Biochemist: Our target is a cytosolic protein from Streptococcus, or possibly one domain of it.

Target sequence: MVTGLDDAGRQGIDGVYYNPNGHPPYIISEAKYNKAKLGNTLSDGKQMSERWIDRRLENAVGEERIAAIQDAMEFGDVQSHLFNIKQDGRIIVNQLDEMAKKMK

Starting minibinder: SKEEKLANVQEQIKQTRKKLAAAGKSKKKKAEAKKRLRNLAEKAMALWVYINPGPITFLGDNASPETHALLQ

Here is the predicted structure of the unmutated complex.
Amino acid sequence: MVTGLDDAGRQGIDGVYYNPNGHPPYIISEAKYNKAKLGNTLSDGKQMSERWIDRRLENAVGEERIAAIQDAMEFGDVQSHLFNIKQDGRIIVNQLDEMAKKMK
Amino acid sequence: SKEEKLANVQEQIKQTRKKLAAAGKSKKKKAEAKKRLRNLAEKAMALWVYINPGPITFLGDNASPETHALLQ
Repeated sequence: MVTGLDDAGRQGIDGVYYNPNGHPPYIISEAKYNKAKLGNTLSDGKQMSERWIDRRLENAVGEERIAAIQDAMEFGDVQSHLFNIKQDGRIIVNQLDEMAKKMK
Repeated sequence: SKEEKLANVQEQIKQTRKKLAAAGKSKKKKAEAKKRLRNLAEKAMALWVYINPGPITFLGDNASPETHALLQ
């Protein structure tokens, strides 16, 4: 009957990118418009947390790439970004830690 | 250029925000504008990552086909 109460738990990863010149080179990202926030899921924790990502990463990148990216996560070669797009189109980017908290 | 595409997306965000504000009580117009804003935010993110720190390879399938086309 009720569906979508936990939209973050049903959404996939917005973007997974590879930039060979990046430090770290793998980027996992989520885009939010204006005041939207990272959601909490019923079973997987906060959107963009390590647990949330682990449950969705293979669907996002496929079987051919998953092992390499999981290795990169283990060795700190992956960065997680929250992209906050404002009403005037400004883009604010924050790195996220493994608990999906903004890093400074 | 990707910078010109990003600026265009940012302008579309501004215009769509104005449409959302102008929608009044129309649930249909509000829903359309909100959906468009989510899509534009995804495009802005992808373009920003392409520009900063440089060319990217898009690895995930969750982006819209429209976003994939912008990165070609």

Where does the binder sit?

Structural biologist: Its two helices cover a sheet bearing target Y17, F83 and I85, while a loop pairs with the backbone of target V16 and Y18. Every structure and binding outcome here is computed, not measured.

Biochemist: Binder A41 rests on target I85, and P55 grazes target N19. Would A41→L with P55→Y give a firmer hold?

Structural biologist: No, a weaker one is predicted. No reliable pose emerges, so contacts cannot explain why.

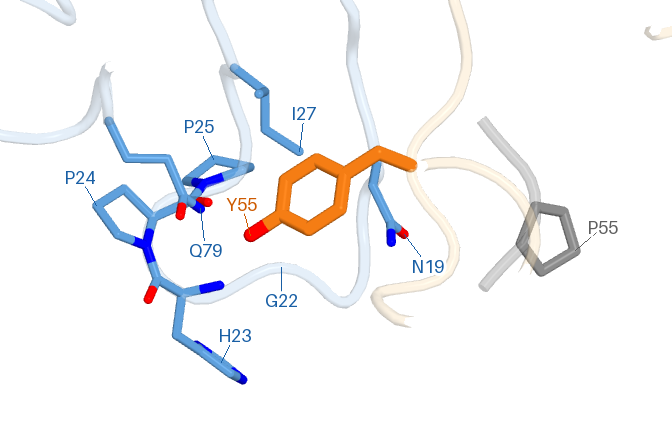
P55→Y on the earlier pose near target N19 and P24, with the old side chain gray, the new orange and target residues blue. Only one of the repeated predictions is pictured each time, with dashes for its possible hydrogen bonds; the description keeps to bonds found in a majority of the models.

Biochemist: Binder L37 touches target Y33, and N62 meets target G12 and I13. What happens with L37→Y and N62→T?

Structural biologist: Predicted binding is roughly unchanged, so neither stays. The tyrosine adds target Q87 while the threonine loses contact, perhaps offsetting it.

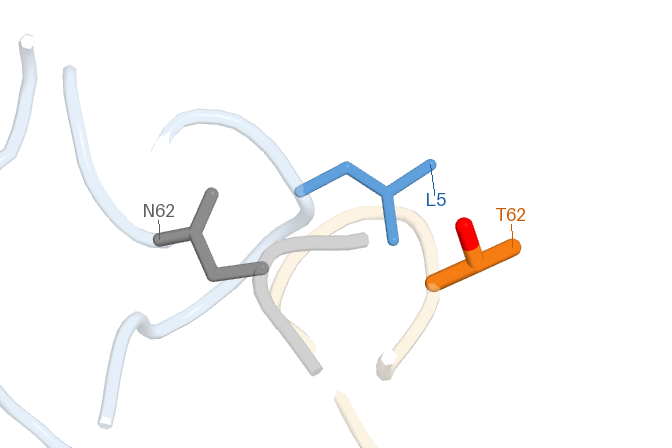
N62→T with target L5, the old binder overlaid on the new pose.

Biochemist: Binder F58 lies against target Y17. Is it true that F58→P changes little?

Structural biologist: True, as modelled, and we keep the starting design. Proline still meets target Y17, suggesting that an aromatic ring is optional here.

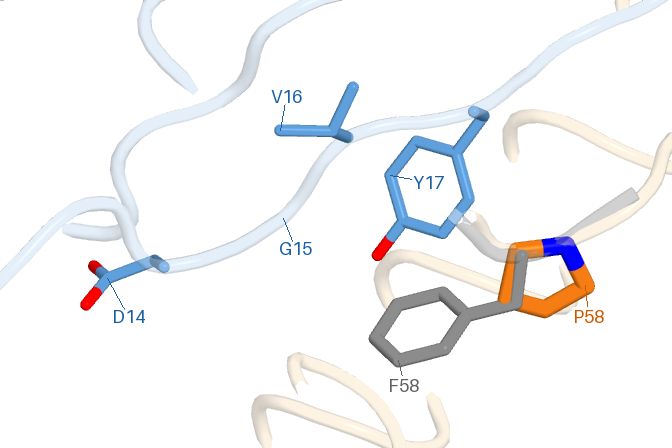
F58→P beside target V16 and Y17.

Biochemist: Binder I13 touches target G89, while G54 has no consistent partner. Is binding lower or higher after I13→N and G54→L?

Structural biologist: Lower, by prediction. This variant cannot be placed with confidence, leaving the cause open.

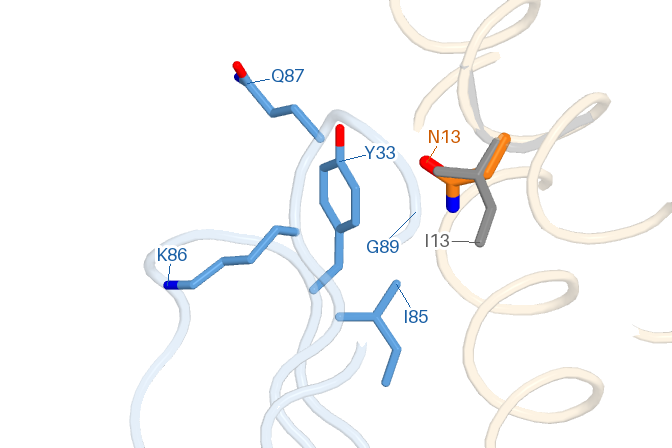
I13→N on the earlier pose, near target I85 and G89.

Biochemist: Binder P53 brushes target N19, and G60 pairs with target V16's backbone. Would P53→F and G60→I tighten the grip?

Structural biologist: Yes, the predicted gain is large, making this the best design so far. Phenylalanine nestles against target P24, I27 and H81, and its backbone hydrogen-bonds to target N21. Isoleucine meets target G15, V16 and A60. Both plausibly bury more nonpolar surface, though their contributions cannot be separated.

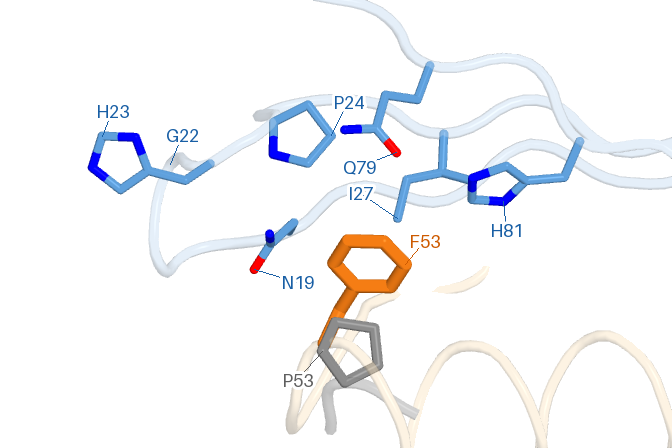
P53→F among target P24, I27 and H81.

Biochemist: Binder E42 skims target Y17. Binder D61 bonds to target A60's backbone, touches V61 and salt-bridges R65. What do E42→D and D61→G do?

Structural biologist: Computed binding weakens. The aspartate remains peripheral, while glycine keeps only a faint contact with target A60. Lost anchoring and a floppier loop may be responsible.

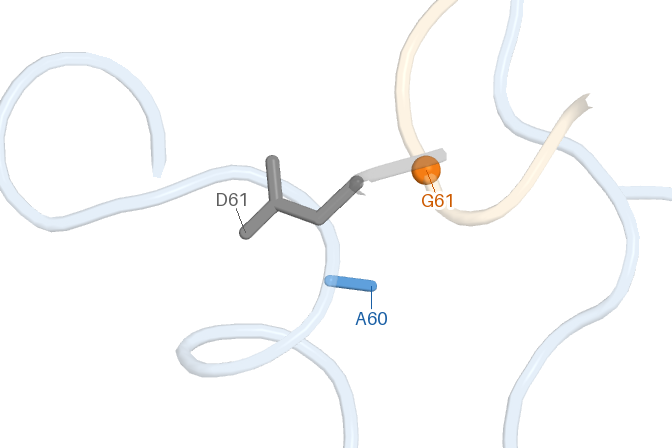
D61→G near target A60, the old binder overlaid on the new pose.

Biochemist: Binder K14 touches target D88, and V49 touches target Y17. True or false: K14→R with V49→D makes little difference?

Structural biologist: False; predicted binding deteriorates. Arginine hydrogen-bonds to target D88's backbone and aspartate to target S29, but burying a charge against target Y17 and F83 probably costs more than those bonds return.

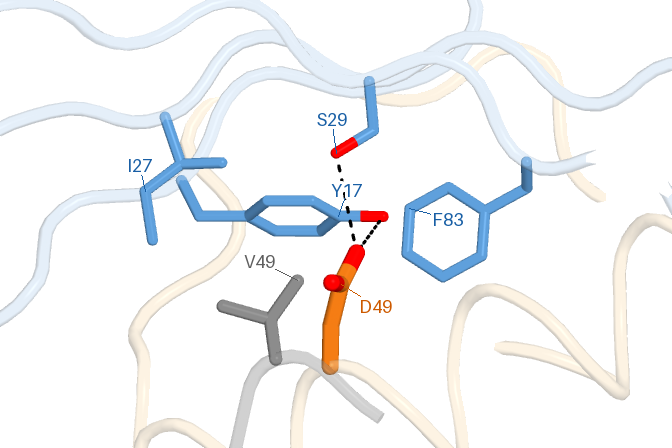
V49→D near target Y17, S29 and F83.

Biochemist: Does K14→T alone, at that contact with target D88, lower or raise binding?

Structural biologist: Neither, in the prediction, so lysine stays. Threonine trades packing for a hydrogen bond to that residue's backbone, apparently an even exchange.

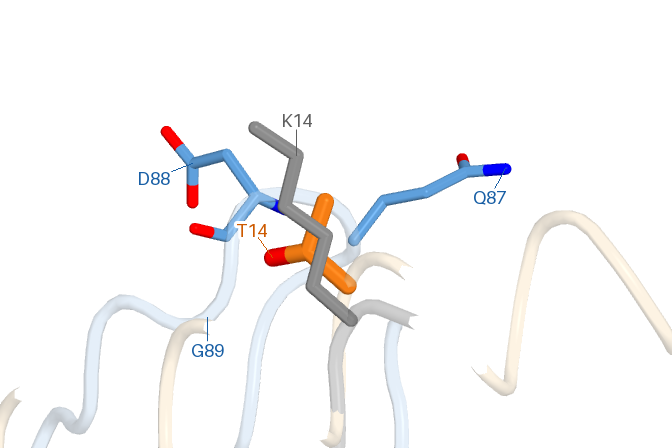
K14→T beside target Q87, D88 and G89.

Biochemist: Binder A41 now touches target Y33, and M45 spans target D14, S29, E30, A31 and F83. Would A41→M with M45→L hold more firmly?

Structural biologist: No, less firmly, as modelled. Binder M41 adds target V2 and I85, but L45 reaches only target Y17 and F83. Branched leucine may lack methionine's reach.

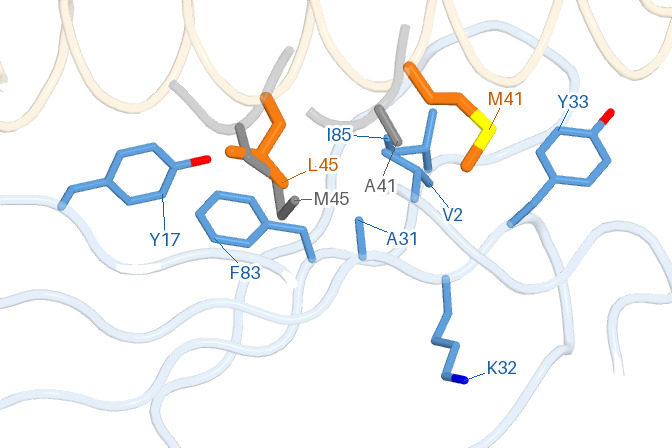
M45→L and A41→M near target Y17, Y33, F83 and I85.

Biochemist: With binder M45 back in that pocket and F58 on target Y17, what follows from M45→F and F58→H?

Structural biologist: Predicted binding gets much weaker. Histidine retains target Y17, but phenylalanine keeps only target A31 and F83. A rigid ring may fit poorly where methionine can bend, although histidine could contribute.

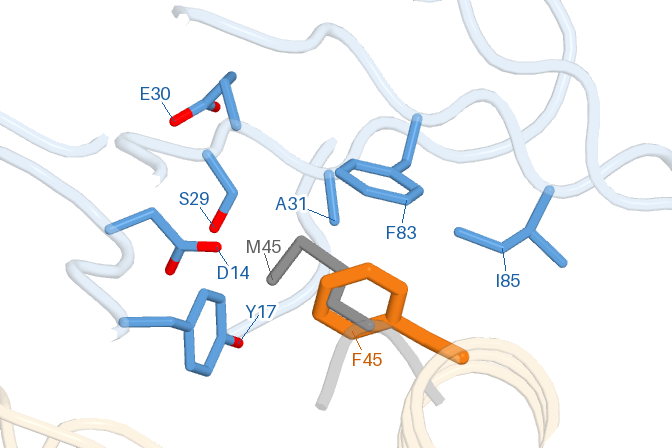
M45→F near target S29, A31 and F83.

Biochemist: Binder P55 lightly touches target N19 and P20. Is it fair to expect little change from P55→I plus M45→Y in the same pocket?

Structural biologist: No, computed binding deteriorates sharply. Isoleucine's backbone bonds to target N21. Tyrosine hydrogen-bonds to target H81 but abandons D14, E30 and A31, again suggesting a shape mismatch.

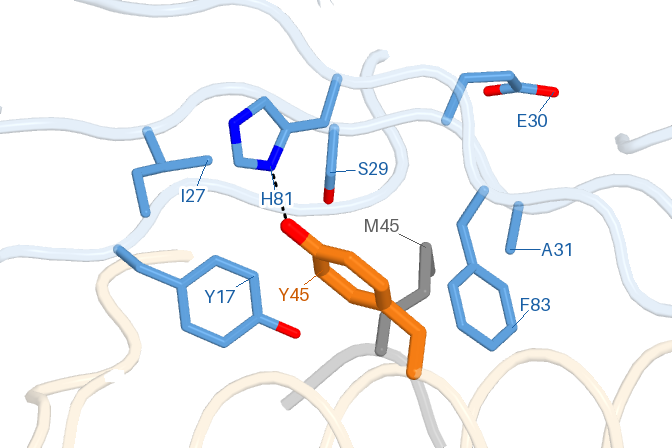
M45→Y near target Y17, S29, H81 and F83.

Biochemist: Binder K43 has no lasting target contact, and F58 still meets target Y17. Is binding lower or higher with K43→M and F58→P?

Structural biologist: Higher, by prediction, and both join the best design so far. Methionine finds no partner, proline keeps target Y17, and binder F53 gains target Q79, while binder I60 leaves target G15 and V16. These contacts do not clearly explain the gain, and proline alone changes little in the starting design.

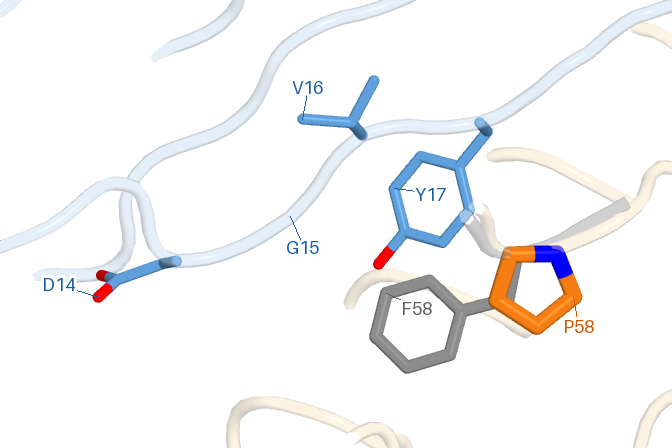
F58→P alongside target D14 through Y17.

Biochemist: Binder L37 packs against and backbone-bonds to target Y33, while I56 lines target Y17, Y18 and N19. Would L37→D and I56→L strengthen the hold?

Structural biologist: No, it is expected to loosen. Aspartate hardly reaches target Y33, and leucine loses target Y18. A short, charged side chain is probably poor cover for an aromatic ring, though either swap could matter.

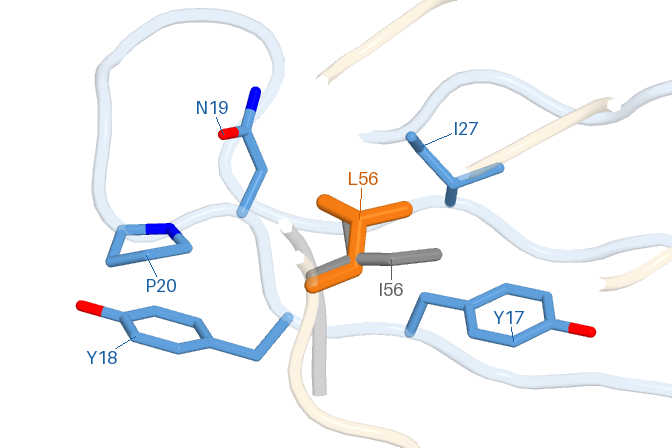
I56→L beside target Y17, Y18 and N19.

Biochemist: Binder V49 sits against target Y17 and I27. What happens with V49→L plus I56→Y, along target Y17 through N19?

Structural biologist: Modelled binding weakens greatly. Leucine adds target F83, and tyrosine adds target I27 and a bond to P24's backbone. However, binder F53 loses target P24 and binder M45 loses target E30, so the extra bulk may displace useful neighbors.

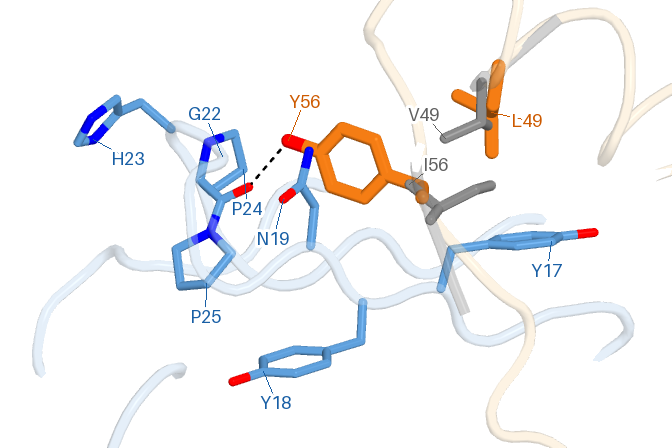
I56→Y and V49→L near target Y17, N19 and P24.

Biochemist: Binder D61 now just pairs with target A60's backbone. True or false: D61→K hardly matters?

Structural biologist: False; predicted binding improves, and lysine joins the best design so far. It keeps that bond, adds one to target N59's backbone and lies against target A60 and V61. Its long chain probably supplies packing that aspartate cannot.

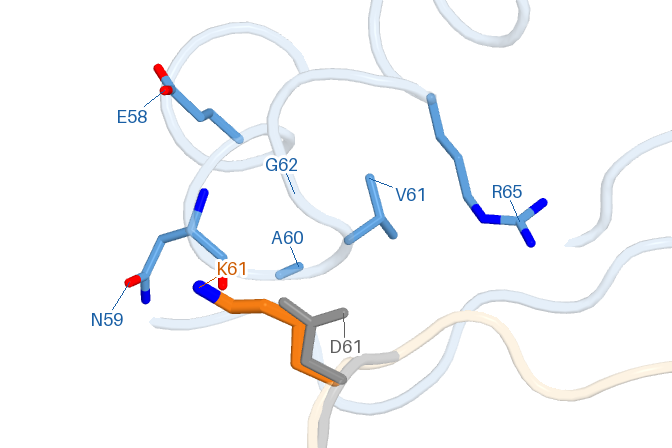
D61→K beside target N59, A60 and V61.

Biochemist: Binder L40 only grazes target Y33. Is binding lower or higher after L40→Y?

Structural biologist: Essentially the same, as computed, so leucine stays. Tyrosine also makes only glancing contact, suggesting a peripheral position.

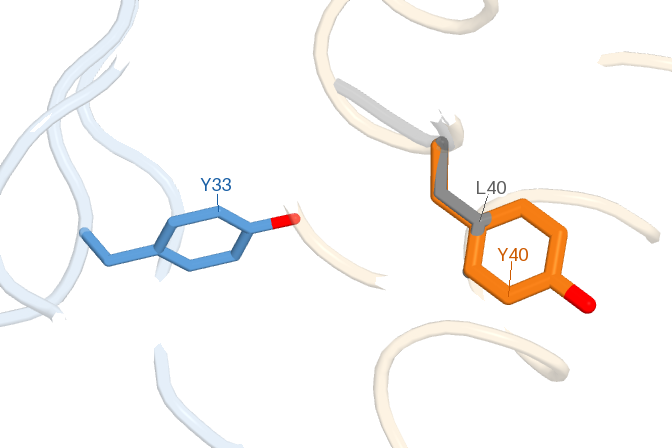
L40→Y near target Y33.

Biochemist: Which design is best overall?

Structural biologist: The one carrying K43→M, P53→F, F58→P, G60→I and D61→K. It has a confidently modelled interface and is predicted to bind far better than the start.

Its sequence: SKEEKLANVQEQIKQTRKKLAAAGKSKKKKAEAKKRLRNLAEMAMALWVYINFGPITPLIKNASPETHALLQ

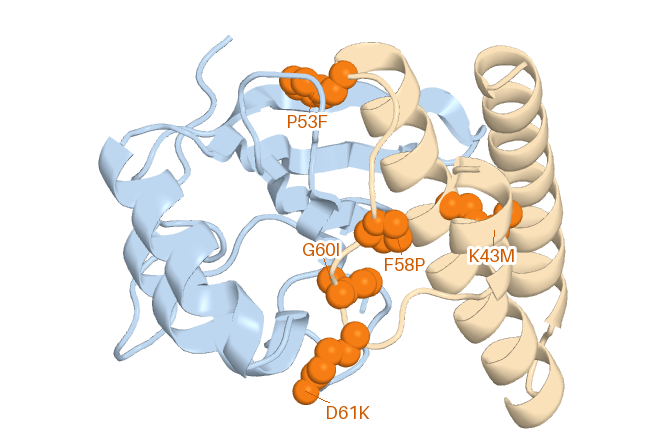
The final complex, with the target pale blue, the binder pale orange and changed side chains as orange spheres.

Biochemist: What does this target want from a binder?

Structural biologist: The predictions favor closely fitted nonpolar side chains across its sheet: flexible methionine at binder 45, compact valine at 49, phenylalanine at 53 and isoleucine at 56, with leucine at 37 covering target Y33. These preferences are inferred from paired swaps. Binder W48 also covers target F83, while binder T57 and L59 pair with the target's backbone, though none of these three is varied.

In the binder's loop, the predictions favor lysine at 61, accept proline at 58 and favor isoleucine at 60 together with F53. Binder positions 14 and 40 appear more forgiving. The variants suggest avoiding aspartate at 37 or 49, branching or rings at 45, added bulk at 49 and 56 together, and glycine at 61. An extra hydrogen bond seems a poor trade when it disturbs the central packing.